Shaping a minibinder against a CheW-like domain

A tyrosine stands on a loop of the target, a CheW-like domain-containing protein from Cyanophyceae, offering both an aromatic face and a hydroxyl group. Next to it is an arginine, and elsewhere the site presents leucines, glutamines and other aromatic rings. The binder has 63 residues and three helices. None of these designs has been made or assayed, so every structure and outcome is a computed prediction.

The target sequence is MPLLSPLRLRRLARQEQLRNRQTLITFQLGSYCFGLPVDRARRVFSWAEFQLAQEGGPQLLDTGRLLLGRGIPFQPEGVILLQPGSSEDGLSDQIDNPETGALPIPTQPLLRRLPSSQLQPLPSRYAAQARQRGIVQWIPPVEGQLPLLVFDPHLWPACS

The starting binder is MDYELKALAFIYISAEAESAKKDGMTEEEFYDKSLDYFKKSGEEDSEELRKILKEHVYESYNN

Predicted starting complex, target first:
Amino acid sequence: MPLLSPLRLRRLARQEQLRNRQTLITFQLGSYCFGLPVDRARRVFSWAEFQLAQEGGPQLLDTGRLLLGRGIPFQPEGVILLQPGSSEDGLSDQIDNPETGALPIPTQPLLRRLPSSQLQPLPSRYAAQARQRGIVQWIPPVEGQLPLLVFDPHLWPACS
Amino acid sequence: MDYELKALAFIYISAEAESAKKDGMTEEEFYDKSLDYFKKSGEEDSEELRKILKEHVYESYNN
Repeated sequence: MPLLSPLRLRRLARQEQLRNRQTLITFQLGSYCFGLPVDRARRVFSWAEFQLAQEGGPQLLDTGRLLLGRGIPFQPEGVILLQPGSSEDGLSDQIDNPETGALPIPTQPLLRRLPSSQLQPLPSRYAAQARQRGIVQWIPPVEGQLPLLVFDPHLWPACS
Repeated sequence: MDYELKALAFIYISAEAESAKKDGMTEEEFYDKSLDYFKKSGEEDSEELRKILKEHVYESYNN
């Protein structure tokens, strides 16, 4: 069961910065593979752990609408608790509530550690559309592999 | 299968379809618009491109 604690996530983020690497939490949704930088996640729960921890808890986000533009029914296997909207500020006087949206995902998350140079910008003709889904970078497909679409929830419309 | 094209089609269509539906554009009209966009972006008009675009447009209009 892949449980990613806040301490482990922070350690991974520090290690990657020192080594010019990125660590992504990856999962599949629909026909696509998505990656979330670890510094955008506070914690990752299994679905069972999230249900037990839900007392007064974060609001479940609609992952399909956010990433695919449409609702997709799925049985969650994990939940990513997202970082609030400013990791650079640390503690903003404007937003100090640690409760953020919780992003259910349909597969067990997998960690991928990659050289930062493998993450490419989207082709310019598609960049505006990609940003509407929060997609900022990708790994273009090589020989039979699906591309990895890297997203940043901080780009999603603010409605919290 | 051209997975790059599949991902780019997803990106374009998922972003543009809601707007197209609100403007009253039919599935066929949106498919034609999307095909034109990809051709102007440098993609060859091939059976694979057409299939990929048709599938994504269909999903957006019927799901």

Each step mutates the parent sequence, meaning the best binder so far. Mutations always belong to the binder, and the residues they contact belong to the target.

Step 1 makes L8Y and S14E in helix 1. L8 rests against the target's P123, Y126 and W138, while S14 grazes L68 and R133. The variant is far inferior by the score and has no reliable pose. Tyrosine may be too large for the leucine's space, although the new glutamate could also be responsible.

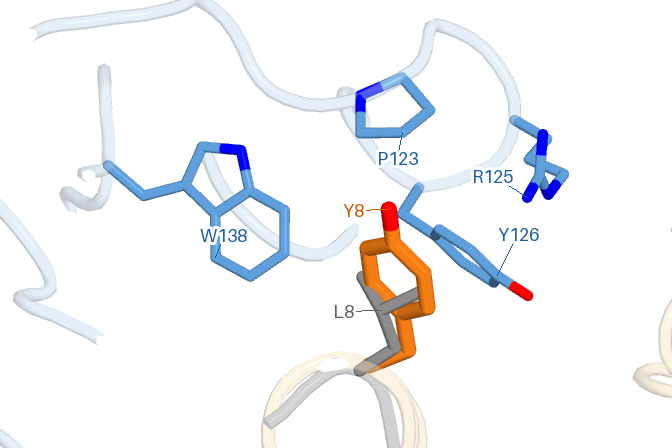
L8Y near target P123, R125, Y126 and W138, with the old side chain gray, the new one orange and target residues blue. In every panel, a dashed line is a polar contact in that particular model; only those that persist from model to model count as bonds in the text.

Step 2 pairs Y3S with Y12M. In helix 1, Y3 covers the target's loop residues P141, G144 and L146, and Y12 lies against Y126 and Q129. By the score, the result is inferior. S3 keeps only P141, and M12 just brushes Q129. Binder A7 now packs against W138 and binder E43 pairs with R125, but these gains apparently cannot replace the surface of two rings.

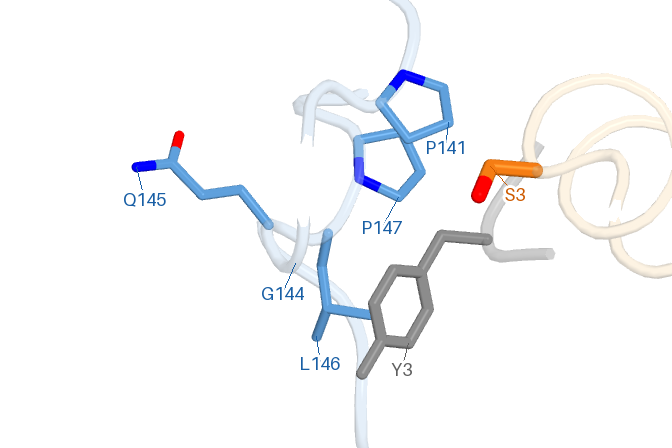
Y3S beside target P141, G144, Q145, L146 and P147.

Step 3 introduces K6E, at a helix 1 lysine that leans on target Y32, and Y12K, at the ring meeting Y126 and Q129. This combination is far inferior, and the model cannot place it with confidence. One mutation reverses a charge and the other exchanges aromatic packing for a flexible cation; either could be costly.

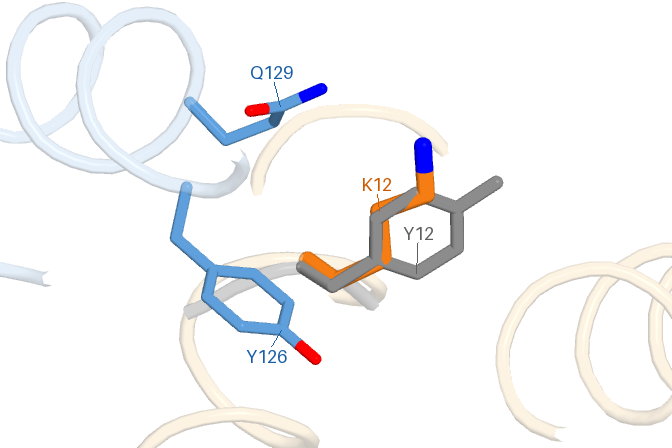
Y12K with target Y126 and Q129.

Step 4 makes the single mutation S60Q in helix 3, where the serine has no lasting contact with the target. The score rates it superior, and it becomes the parent sequence. Q60 forms a hydrogen bond to the backbone of L68. Glutamine's extra length probably lets it reach a partner that serine could not.

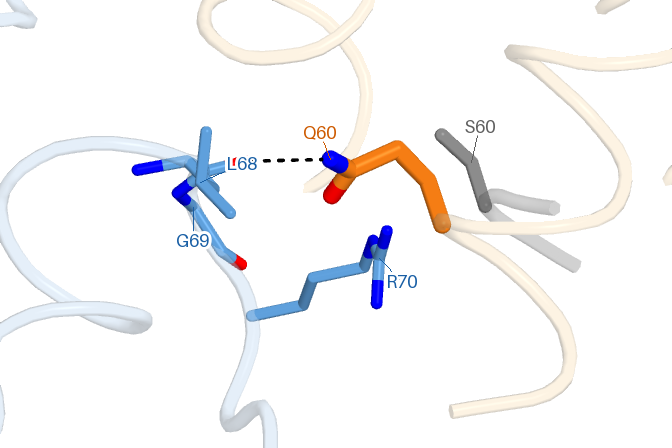
S60Q near target L68, G69 and R70.

Step 5 combines K6Q and S14D. In the current parent, K6 lightly touches target S31 and Y32, and S14 lightly touches L68 and R133. The pair proves far inferior by the score, with no dependable binding geometry. Such faint contacts do not explain the loss, though aspartate is generally unfavorable in the middle of a helix.

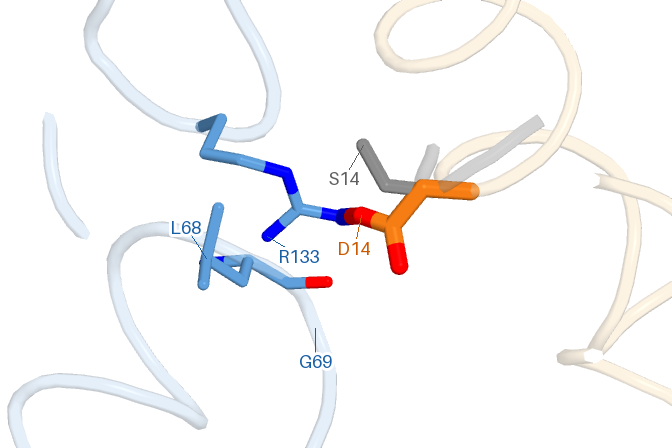
S14D near target L68, G69 and R133.

Step 6 tries E4F and F38A. E4 in helix 1 lies against target W138 and P141, and F38 in helix 2 against Y126. The outcome is far inferior, and the binder's placement becomes uncertain. Alanine may leave a gap beside Y126, or the new phenylalanine may crowd W138.

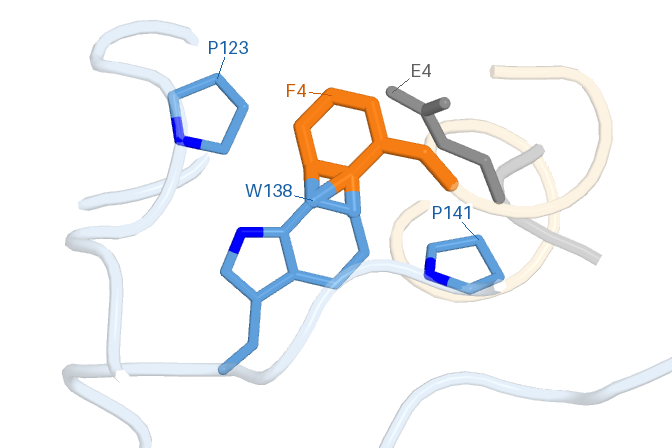
E4F beside target P123, W138 and P141.

Step 7 changes two neighbors in helix 1, A15V and E16M. A15 meets target Q129 and Q132, while E16 both packs against Q129 and hydrogen-bonds to it. The score finds this variant inferior. V15 extends its contacts to R133, as does the backbone of binder S14 through a hydrogen bond, but M16 only packs on Q129 and binder E59 loses its packing with R70. The missing bond to Q129 and valine's poor fit in helices are both plausible causes.

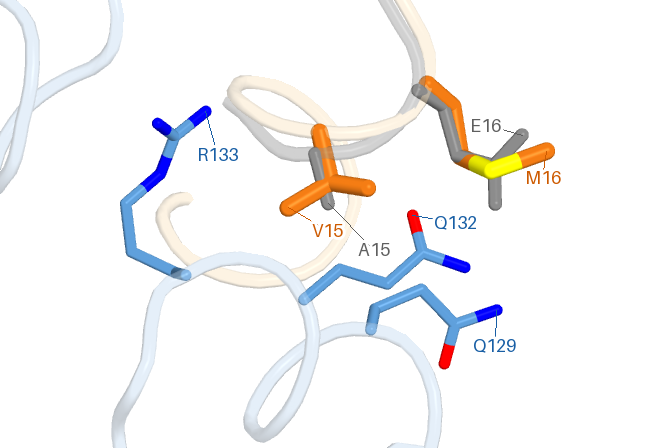
A15V and E16M with target Q129, Q132 and R133.

Step 8 makes I11W alone. This helix 1 isoleucine nestles among target L122, Q129 and A130. Tryptophan is far inferior by the score, and no trustworthy complex emerges. The likely reason is that a space suited to isoleucine cannot hold a rigid double ring.

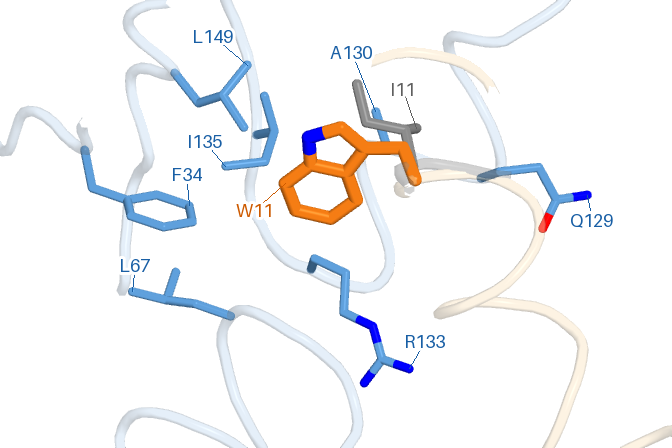
I11W among target F34, L67, Q129, A130, R133, I135 and L149.

Step 9 joins A7D to F10V, both in helix 1. A7 skims target Y32, W138 and P147, and F10 sits in a hydrophobic pocket formed by Y32, F34, L68 and L149. The score puts the variant far below its parent, and its pose is unresolved. Valine probably underfills the pocket, while aspartate brings a charge to largely nonpolar surroundings.

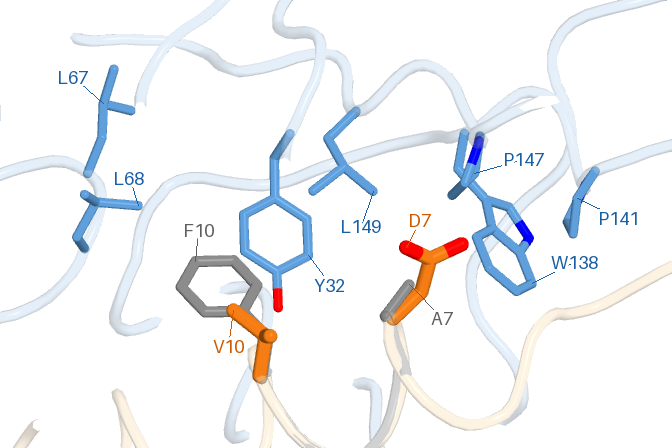
F10V and A7D, laid onto the earlier design's pose, with target Y32, L67, L68, W138, P141, P147 and L149.

Step 10 makes A15G and S41D. A15 contacts target Q129 and Q132, and S41 in helix 2 contacts R125. This pair is superior by the score, so both mutations enter the parent sequence. G15 retains only slight contact, whereas D41 packs against R125 and Y126, forming a salt bridge with the first and a hydrogen bond with the second. The backbones of binder K6 and Y37 also gain hydrogen bonds, to Y32 and R125 respectively. A carboxylate serving two partners is an appealing explanation, but glycine's share is not isolated.

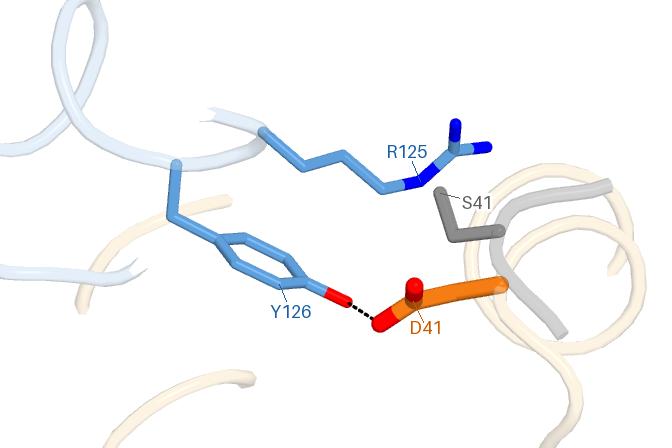
S41D with target R125 and Y126.

Step 11 applies L8Q and F10L. L8 normally meets target P123, Y126 and W138, and F10 occupies the pocket at Y32, F34, L68 and L149. The resulting design is far inferior and cannot be positioned reliably. Glutamine makes one nonpolar contact polar and leucine makes the other smaller, so both may loosen the fit of helix 1.

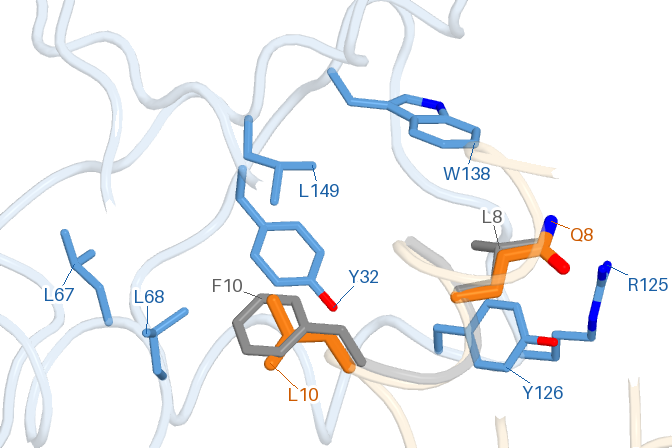
F10L and L8Q with target Y32, L67, L68, R125, Y126, W138 and L149.

Step 12 combines Y12E with E59S. Y12 packs against target Y126 and Q129, and E59 in helix 3 forms a salt bridge with R70. Judged by the score, the variant is far inferior, and the prediction settles on no convincing arrangement. It gives up a ring and a charge pair together, so the cause cannot be assigned here.

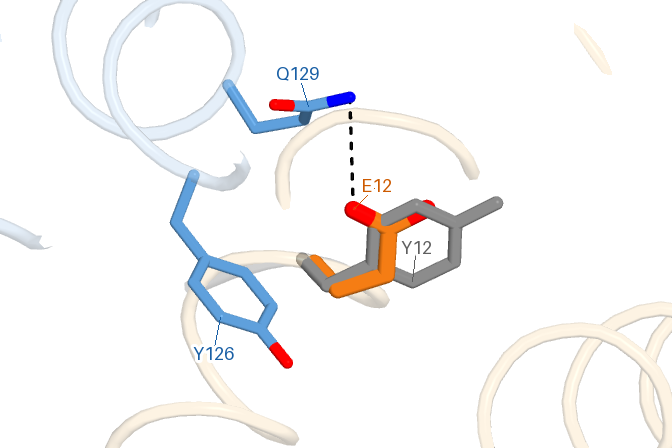
Y12E beside target Y126 and Q129.

Step 13 makes Y12H and F38N, replacing two rings that flank target Y126; Y12 also touches Q129. The score marks this as far inferior. H12 preserves both contacts, but N38 hardly reaches Y126. Binder Y37 also loses its packing there, and binder K6 loses its packing and backbone hydrogen bond with Y32. The binder's aromatic residues may support one another around Y126, so that smaller, polar replacements disturb the whole group.

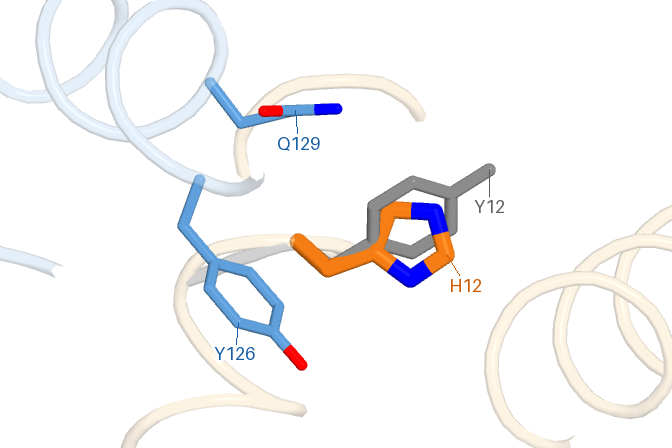
Y12H beside target Y126 and Q129.

Step 14 tests F10Q by itself, at the ring enclosed by target Y32, F34, L68 and L149. Glutamine comes out far inferior by the score. It keeps Y32 and L68 and hydrogen-bonds to the L68 backbone, but loses F34 and L149. Binder K6 trades its backbone bond with Y32 for a hydrogen bond to S31. A new polar contact seems poor compensation for leaving a hydrophobic pocket partly empty.

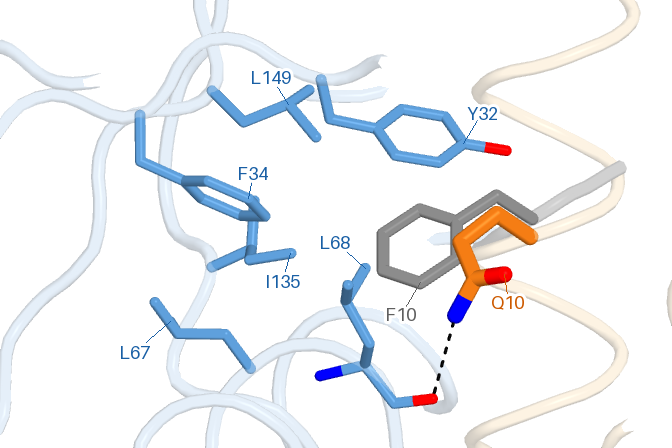
F10Q among target Y32, F34, L67, L68, I135 and L149.

Step 15 pairs F10W, in that same pocket, with Q60F, at the glutamine bonded to the target's L68 backbone. By the score, the pair is far inferior. W10 keeps the pocket contacts, adds L67 and I135, and hydrogen-bonds to the L68 backbone. F60 lies against L68, G69 and R70 but cannot make glutamine's bond. The backbone of binder G15 gains a bond to Q132, while Y32 loses its packing with binder K6 and its hydrogen bond with binder H56. The larger rings may displace the binder, and more contacts need not mean a better fit.

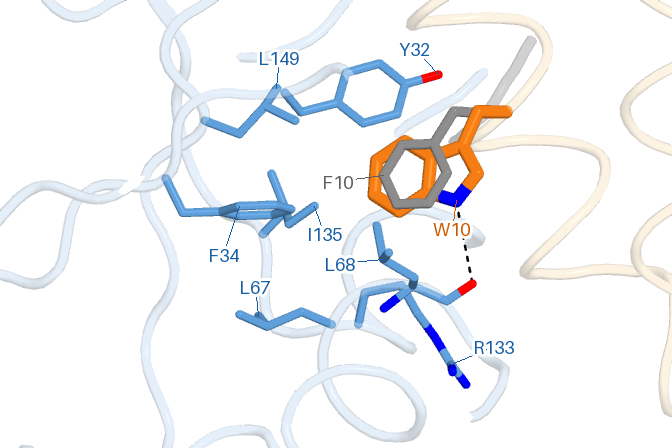
F10W among target Y32, F34, L67, L68, R133, I135 and L149.

Step 16 introduces K40S and E43W. K40 in helix 2 only brushes target R125, and E43 in the following loop makes no persistent contact. The variant is superior by the score and takes over as the parent sequence. S40 hydrogen-bonds to R125, and W43 makes glancing contact with Y126. Replacing a positive charge near the arginine with a hydrogen-bond acceptor plausibly helps, though the tryptophan may contribute too.

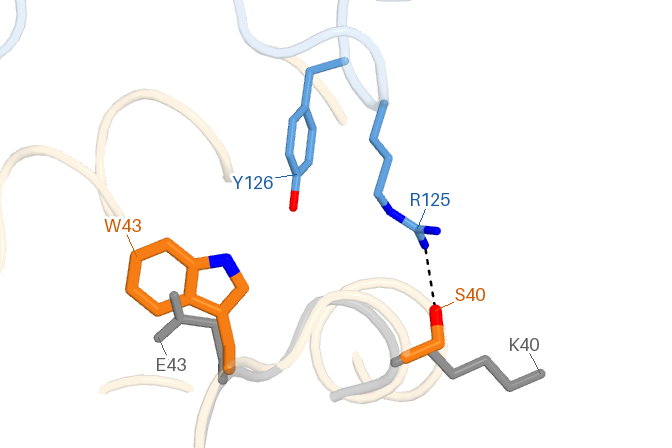
K40S and E43W with target R125 and Y126.

Step 17 makes Y3L, where the tyrosine covers target P141, G144 and L146. The score is essentially unchanged, and the parent keeps Y3. Leucine meets the same three residues, suggesting that this loop needs nonpolar bulk more than an aromatic ring or a hydroxyl.

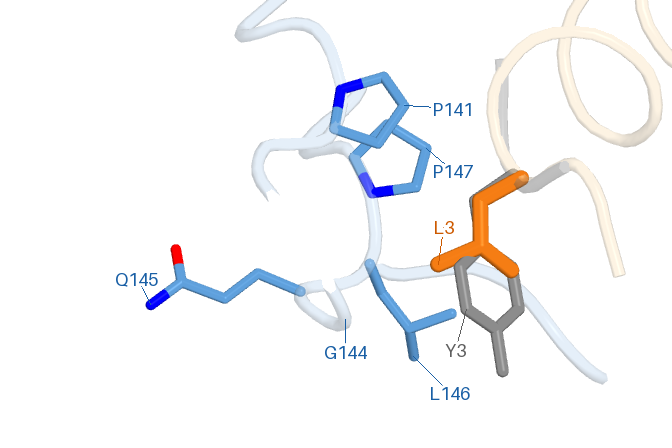
Y3L beside target P141, G144, Q145, L146 and P147.

Step 18 makes E59F, at the glutamate that packs against and pairs with target R70. Variant and parent are about level by the score, so E59 stays. F59 packs against L68, R70 and I72. Binder Q60 and N63 gain backbone hydrogen bonds with R70, although N63 loses its packing there and binder K21 comes close to that like charge. These gains and losses appear to cancel.

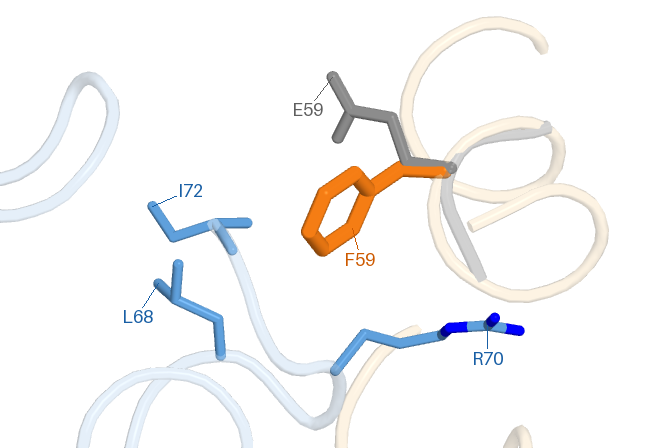
E59F with target L68, R70 and I72.

The best design is the parent sequence from step 16, carrying A15G, K40S, S41D, E43W and S60Q. It is far superior to the start by the score, and its interface is predicted with confidence.

Its sequence is MDYELKALAFIYISGEAESAKKDGMTEEEFYDKSLDYFKSDGWEDSEELRKILKEHVYEQYNN

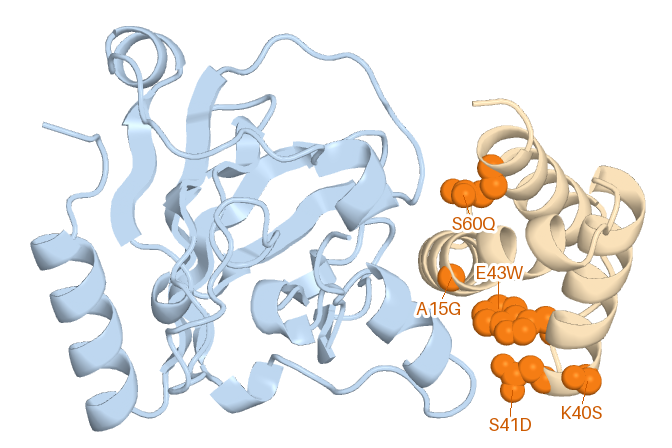
The whole final complex, with the target pale blue, the binder pale orange and side chains that differ from the start as orange spheres.

Against this target, the predictions favor a closely fitted hydrophobic face on helix 1. Binder position 10 does best with phenylalanine in the pocket of target Y32, F34, L68 and L149, and position 11 prefers isoleucine to tryptophan. Position 3 accepts tyrosine or leucine. L8 against target W138, the rings of Y12, Y37 and F38 around target Y126, and E16 bonded to target Q129 also look worth keeping, although none of these was mutated alone.

Around that core, the predictions favor polar side chains that reach a definite partner: glutamine at binder position 60 for the target's L68 backbone and, on evidence from paired mutations, serine at 40 and aspartate at 41 for target R125 and Y126. Position 59 can meet target R70 with either glutamate or phenylalanine. The changes to avoid are polar or undersized residues at the hydrophobic contacts, oversized rings in spaces already filled, and the loss of aromatic packing around the target's Y126.